The target is a peptidase inhibitor of family I36 from Actinomycetes.

Target sequence: MRTQSKVAKRTAVTAAAAAALIAAGLATAPTATAGNYNGCGWPRVCFYLTDSDWNNGRPTAAYQDVTSSYQDLGSKSYGANYVRNTRNDDRVYLRVHDKYSVTYYWCLPPNSTFHFSDDVRVSGIKIQTQSACPST

Starting minibinder sequence: MSKKERLKKYREKLYKEAVSLLSKKYEEKDKQPQVVHMKMRAFLENSKNIESEEEIKKLFIEVVEELLKGLQ

Predicted starting complex, target first:
Amino acid sequence: MRTQSKVAKRTAVTAAAAAALIAAGLATAPTATAGNYNGCGWPRVCFYLTDSDWNNGRPTAAYQDVTSSYQDLGSKSYGANYVRNTRNDDRVYLRVHDKYSVTYYWCLPPNSTFHFSDDVRVSGIKIQTQSACPST
Amino acid sequence: MSKKERLKKYREKLYKEAVSLLSKKYEEKDKQPQVVHMKMRAFLENSKNIESEEEIKKLFIEVVEELLKGLQ
């Protein structure tokens, strides 16, 4: 079984120059999980800075790398009002700050959207290969 | 500083200390860290009209004990 983080789509192989590729067993065409949700396509985790950006399906930033540590959000994602995870089997951890200046963490499951309340600011993202958030 | 202000600062201090420590521990143990935030925000709300540090602390300890059980 392969995870999304380990599978390079076969997008760069074997565009056959010239004829010779016919004899190889074909590398399978990638089966991309088709998914576009509110302007955000698989395998991206998209941020929407404002309600207007969300309402108009216009992500302001996107991330797709699986990392072992949090990536700091840039100016087009920090403090966003919405985040959408279009991945089908990878969870996303979000680092947030509340109005008391305390850092805490939220887990966003696959195929899920989160709307941040006005008194918190999201500041970091970590995409992980686990397919579910902890239940407890 | 008034008594109300001292009690507000006291419960907010407890909130900050608990969330900082426990949210990190929950993530480290692959537990749901937003539970810490949710329960500690409830602690702030449930303690806002308590007029005794002793009673605020008692409620805080109950919530923290519940959260520590969640780490097991």

All structures and binding effects described here are computed predictions, and none has been measured.

## Mutant 1: E27D and D30S

Binder E27, on helix 1, hydrogen-bonds to target Y70, rests against Y70 and Y93, and forms a salt bridge with K126. Binder D30, in the following loop, pairs with target R91. With E27D and D30S, predicted affinity falls sharply, and no reliable binding pose emerges. Aspartate may be too short to reach the glutamate's partners, and serine has no charge to offer R91. Either could be responsible. The starting sequence remains the working design.

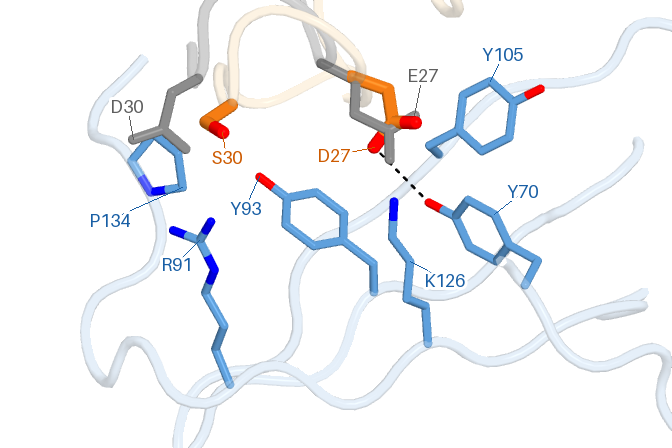
E27D and D30S near target Y70, R91, Y93 and K126, with old side chains gray, new ones orange and target residues blue. Only one of the repeated predictions is pictured each time, with dashes for its possible hydrogen bonds; a bond that most other predictions lack is treated as absent in the text.

## Mutant 2: E27M

E27M alone puts a flexible, uncharged side chain where glutamate meets target Y70, Y93 and K126. The modelled interaction gets weaker. Methionine lies against target Y105 instead, binder S23 loses its contacts with target Y104 and Y105, and binder Q32 loses its backbone hydrogen bond to target T136. The carboxylate probably helps position this whole stretch, and E27 stays.

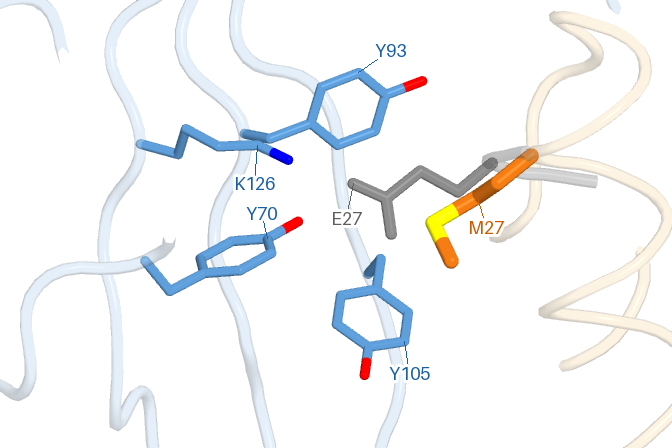
E27M with target Y70, Y93, Y105 and K126.

## Mutant 3: Q32I and I50A

Q32I changes a loop residue that touches target T136 and shares a backbone hydrogen bond with it. I50A changes another loop residue, with no steady target contact. Predicted affinity decreases greatly, leaving no dependable model of the complex. A β-branched residue at 32 might distort the loop, or losing I50 might loosen the binder's fold. Neither mutation is kept.

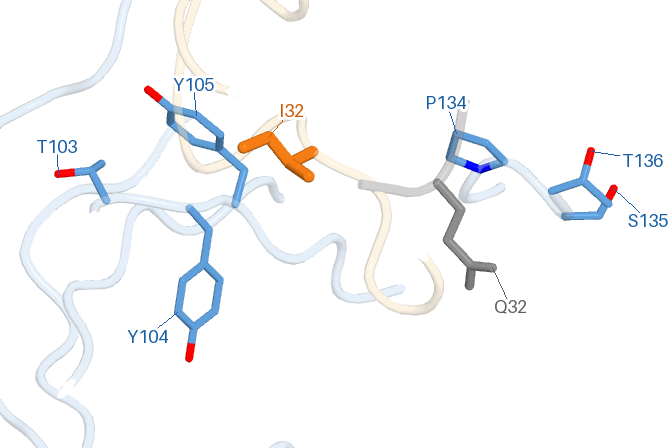
Q32I, laid onto the earlier design's pose, near target P134, S135 and T136.

## Mutant 4: V19Y and E27Y

V19Y enlarges a helix 1 residue that sits against target V102, while E27Y replaces the partner of target Y70, Y93 and K126. The result is a large fall in predicted affinity, with no clear placement for the binder. Losing the acid is a plausible cause, though crowding at 19 could contribute. The working design is unchanged.

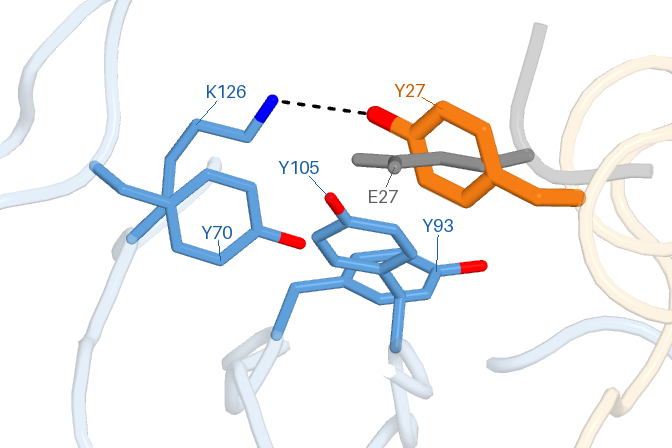
E27Y beside target Y70, Y93, Y105 and K126.

## Mutant 5: K16R and E17S

On helix 1, binder K16 leans on target Y100 and V102, while E17 has no lasting target contact. Predicted affinity rises with K16R and E17S, and this becomes the working design. R16 retains only the V102 contact, but binder S20 gains a hydrogen bond to the backbone of target T103. A small adjustment of the helix may explain the gain, which cannot be assigned to either mutation alone.

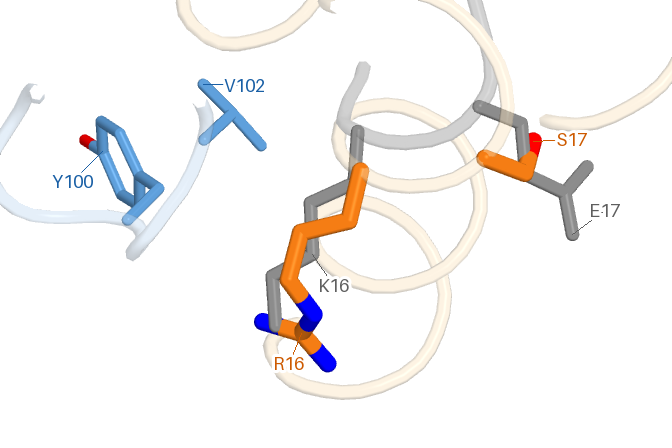
K16R and E17S with target Y100 and V102.

## Mutant 6: E27F

E27F offers a nonpolar ring to the glutamate's partners, target Y70, Y93 and K126. The modelled interaction gets much weaker, and the pose becomes uncertain. Phenylalanine can stack with tyrosines, but it cannot reproduce the hydrogen bond or salt bridge, which likely matter more here. The mutation is dropped.

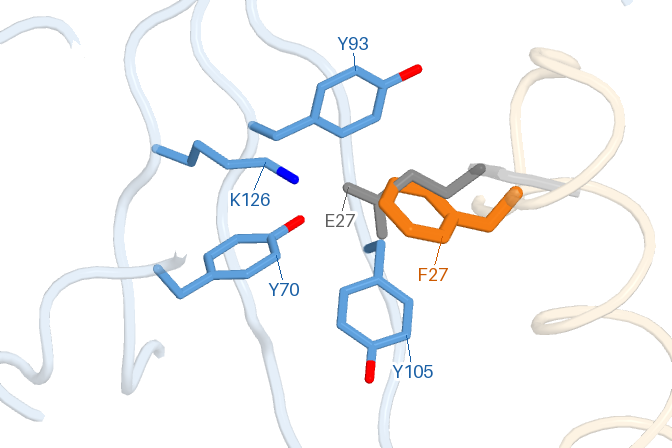
E27F among target Y70, Y93, Y105 and K126.

## Mutant 7: E27Y and R41T

E27Y again replaces the acid facing target Y70, Y93 and K126. R41T shortens a helix 2 residue that touches target Y100 and lies near the like-charged K99. Predicted affinity falls steeply, and no trustworthy pose remains. Any relief of repulsion at 41 is apparently outweighed by losing the acid, the arginine's packing, or both. The pair is discarded.

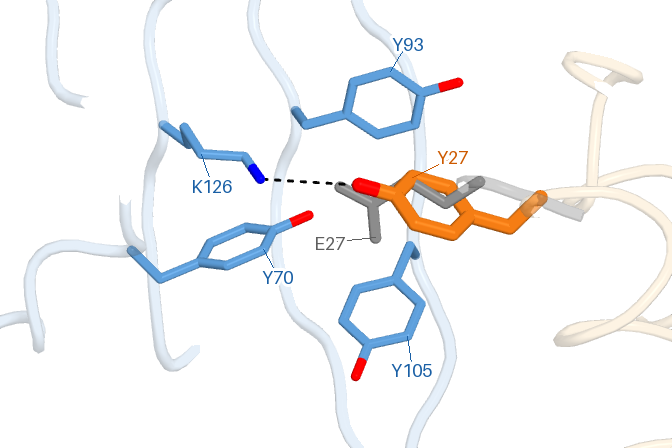
E27Y facing target Y70, Y93, Y105 and K126.

## Mutant 8: Y15R and H37F

Binder Y15 on helix 1 and H37 on helix 2 both hydrogen-bond to target D98. Y15 also contacts target Y100 and V102, and H37 contacts target Y104. Combining Y15R with H37F makes the modelled interaction far weaker, with no settled pose. Arginine could in principle pair with D98, but it may replace the ring's packing poorly, and phenylalanine cannot supply histidine's hydrogen bond. Both original residues stay.

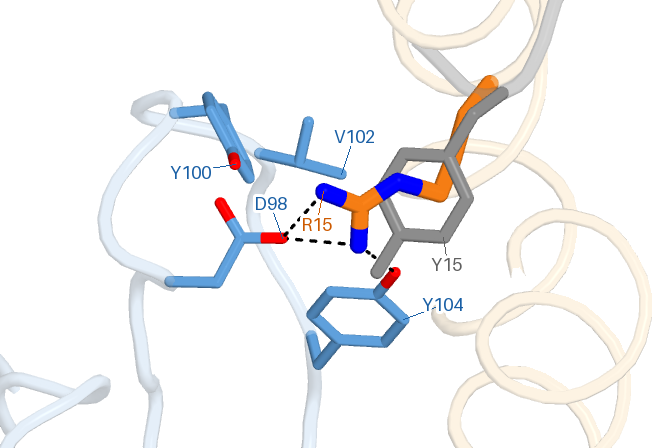
Y15R with target D98, Y100, V102 and Y104.

## Mutant 9: S20I and S23F

S20I and S23F replace helix 1 serines that hydrogen-bond to the backbone of a target strand, at T103 and Y105 respectively. S23 also touches target Y104. Predicted affinity decreases sharply, and the binder cannot be placed with confidence. The larger side chains lack hydroxyls and probably hold the helix away from the strand, so the serines are retained.

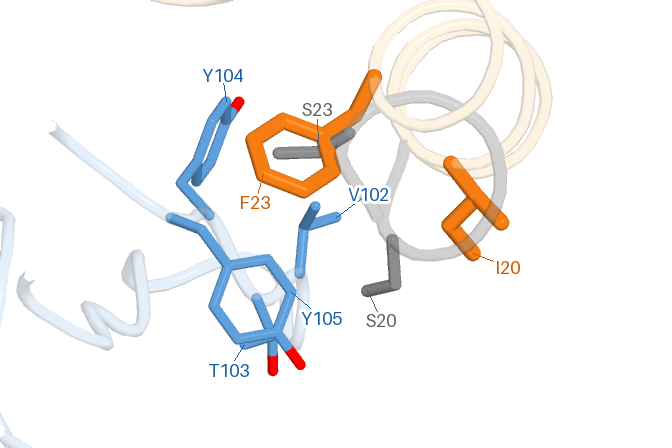
S20I and S23F along target V102, T103, Y104 and Y105.

## Mutant 10: E27D and D30E

E27D shortens the acid paired with target K126, and D30E lengthens the one paired with target R91. Although both charges survive, predicted affinity falls a long way and no convincing complex forms. This suggests that reach and geometry matter at one or both positions. Neither mutation carries forward.

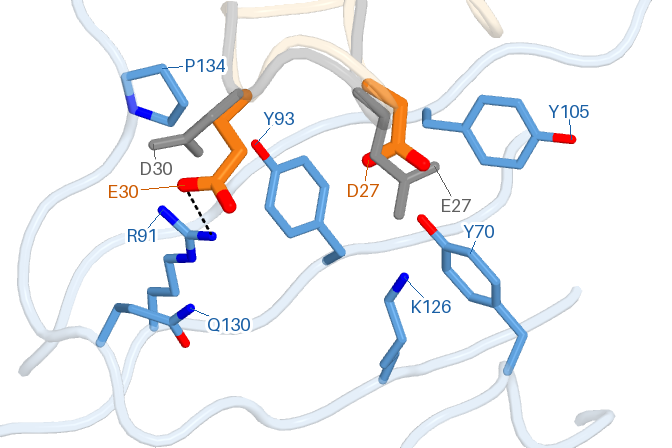
E27D and D30E near target Y70, R91, Y93 and K126.

## Mutant 11: E27R and K31H

E27R reverses the charge beside target Y70, Y93 and K126, while K31H changes a loop residue resting on target T136. The modelled interaction becomes much weaker, without a reliable pose. Repulsion between arginine and K126 is a likely contributor, but the histidine's effect cannot be separated out. The working design stays as it is.

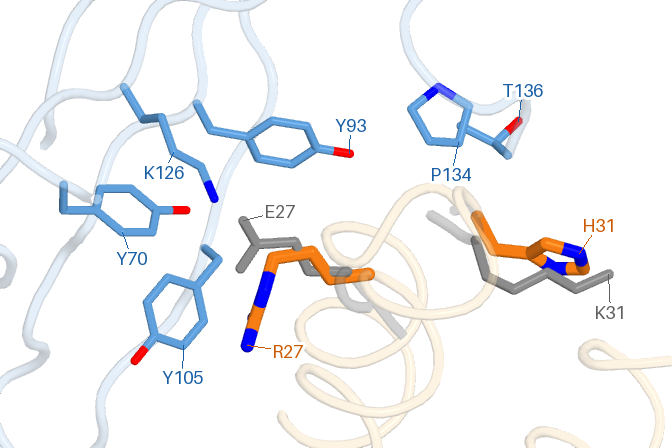
E27R and K31H with target Y70, Y93, K126 and T136.

## Mutant 12: Q32M

In the working design, loop residue Q32 only lies against target T136. With Q32M, predicted affinity increases, and the mutation is kept. Methionine contacts target P134, S135 and T136, and the backbone hydrogen bond to T136 seen in the starting design returns. An unbranched, nonpolar side chain seems well suited to lying along this end of the target chain.

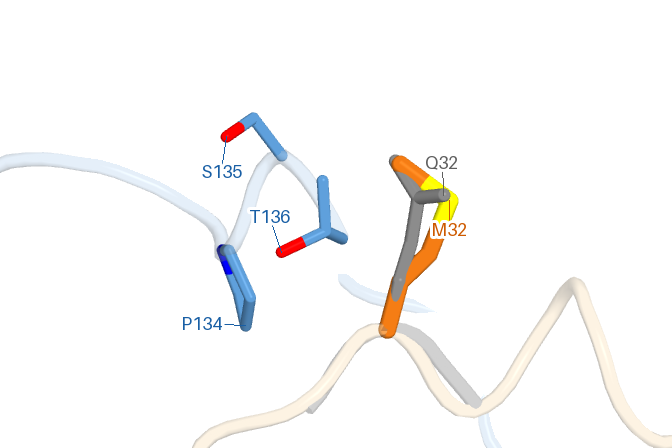
Q32M beside target P134, S135 and T136.

## Mutant 13: Q34Y

Q34Y puts a ring at a helix 2 position that contacts target W106. Predicted affinity decreases, so glutamine stays. The tyrosine touches target Y104 as well as W106, so the contacts do not explain the loss.

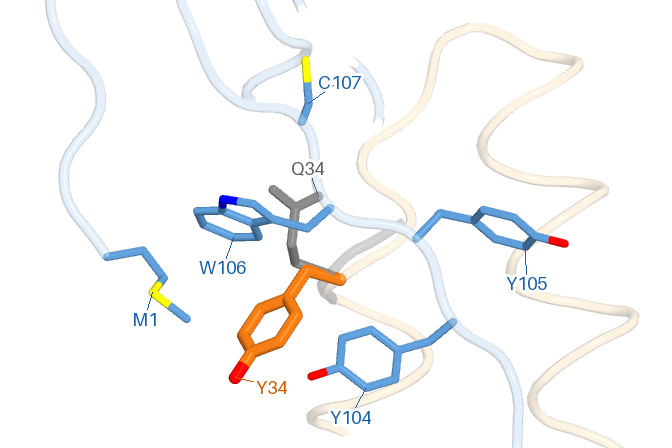
Q34Y with target Y104, Y105, W106 and C107.

## Mutant 14: R16K and M38A

R16K restores lysine where arginine touches target V102, and M38A trims a helix 2 residue with no steady target contact. The modelled interaction gets stronger, and both mutations enter the working design. K16 regains its contact with target Y100 while keeping V102. That may help, as may an indirect effect of alanine. Since each direction of the lysine and arginine exchange appears in an improved pair, neither residue is established as better.

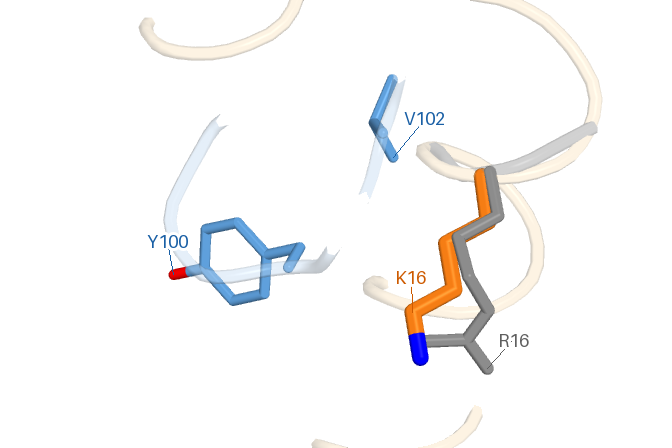
R16K with target Y100 and V102.

## Mutant 15: S20Y and S23V

S20Y and S23V replace the serines bonded to the target backbone at T103 and Y105. There is a large decrease in predicted affinity, and no well-defined pose. Tyrosine's hydroxyl probably sits too far out to substitute for serine's, and valine has none. As with mutant 9, the serines stay.

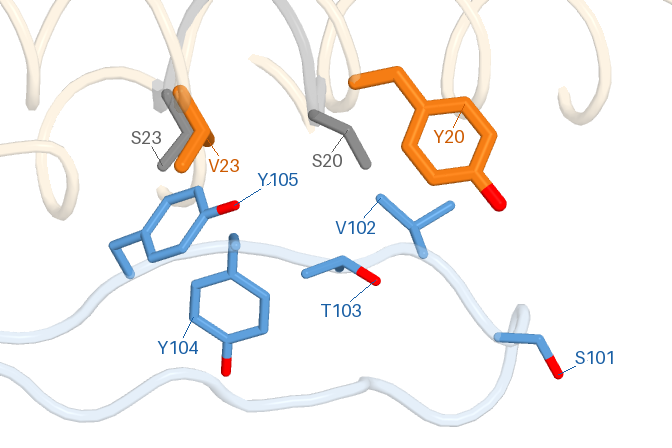
S20Y and S23V, laid onto the earlier design's pose, along target S101 to Y105.

## Mutant 16: E27M and M32Y

E27M removes the acid at target Y70, Y93 and K126, and M32Y changes the residue lying along target P134 to T136. Predicted affinity falls heavily, and the pair is dropped. M27 contacts target Y70, Y93 and Y105, but without the hydrogen bond or salt bridge. Y32 keeps methionine's packing partners yet loses the backbone bond to T136. Binder K31 also leaves T136, and binder K24 is no longer near target K126. Packing apparently cannot make up for the lost polar bonds.

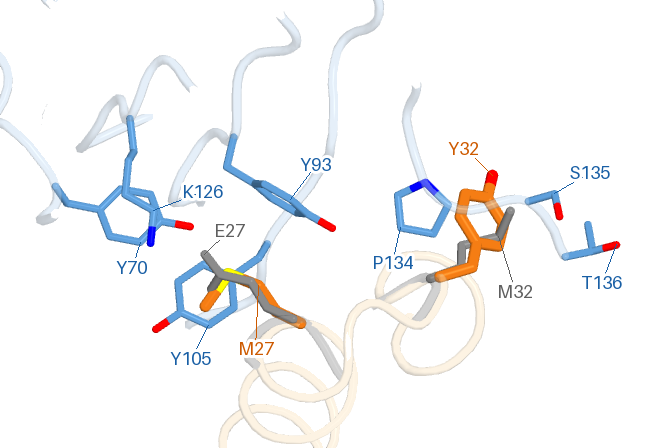
E27M and M32Y with target Y70, Y93, Y105, K126 and P134 to T136.

## Mutant 17: K31I

K31I puts a branched, nonpolar residue where the loop lysine meets target T136. The modelled interaction gets far weaker, so K31 stays. Isoleucine only grazes target P134, and binder M32 loses its contact with target S135 and its backbone bond to T136. New contacts form between binder E27 and target Y105 and between binder V35 and T136, while binder K24 moves clear of the like-charged target K126. These changes seem too little to offset a poorly seated loop.

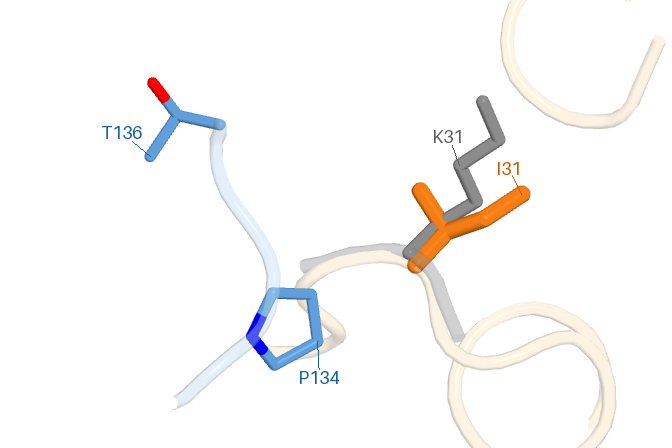
K31I near target P134 and T136.

## Mutant 18: D30Y

D30Y replaces the loop aspartate that forms a salt bridge with target R91. Predicted affinity falls sharply, and the binder has no dependable pose. This single mutation shows that position 30 matters in its own right, probably through its charge, its compact size or both. D30 is retained.

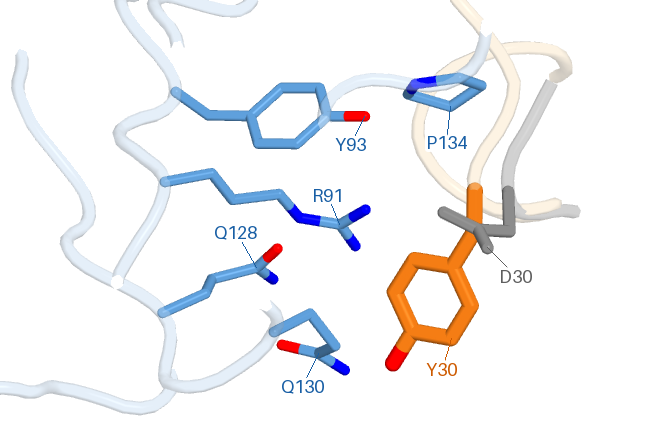
D30Y with target R91, Y93, Q128, Q130 and P134.

## Mutant 19: S23Y and Q34W

S23Y enlarges the serine that touches target Y104 and bonds to the Y105 backbone, while Q34W enlarges the residue against target W106. A much weaker modelled interaction results, with no clear pose, and neither mutation is kept. Earlier losses involving larger residues at each site suggest that either ring could be hard to accommodate.

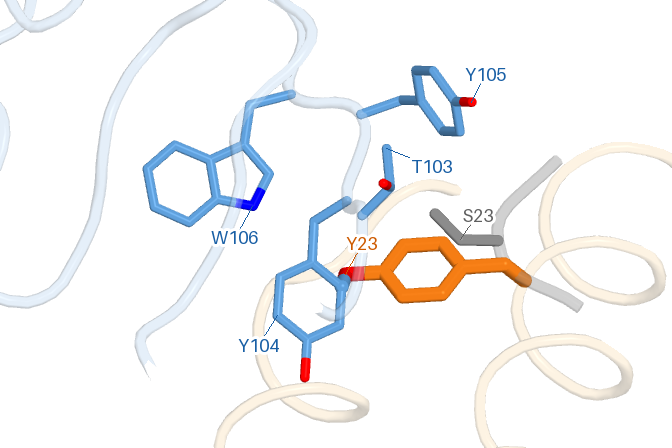
S23Y beside target T103, Y104, Y105 and W106.

## The final design and what the target favors

The best design is mutant 14, whose predicted affinity is far higher than that of the start and whose interface is modelled with confidence. It carries E17S, Q32M and M38A, with position 16 back at lysine.

Final sequence: MSKKERLKKYREKLYKSAVSLLSKKYEEKDKMPQVVHAKMRAFLENSKNIESEEEIKKLFIEVVEELLKGLQ

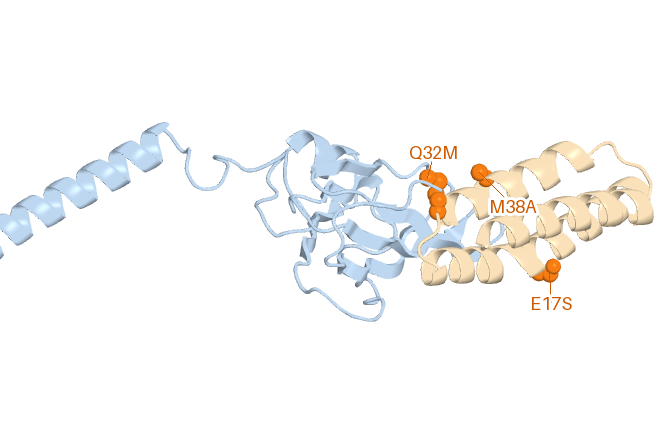
The final complex, with the target pale blue, the binder pale orange and side chains that differ from the start as orange spheres.

The predictions most clearly favor glutamate at binder position 27, reaching target Y70, Y93 and K126, and aspartate at 30, paired with target R91. In the loop, they favor lysine at 31 and methionine at 32, whose backbone bonds to target T136. Serines at 20 and 23 appear to suit the close approach to the target strand, although they are only ever changed in double mutants.

Binder E12, Y15, K16, V19, R41 and L44 cover the patch formed by target Y100 and V102, and binder Y15 and H37 hydrogen-bond to target D98. Binder P33 rests on target Y93 and Y105, and Q34 on target W106. Of these, only position 34 is tested alone, and there glutamine is preferred to tyrosine.

The predictions disfavor removing or resizing the acids, adding bulk at 20, 23 or 34, and placing isoleucine in the contact loop. Although this target surface is rich in aromatic residues, every mutant that introduces an aromatic side chain has lower predicted affinity. The favored binder keeps its polar bonds in place and adds flexible nonpolar packing beside them.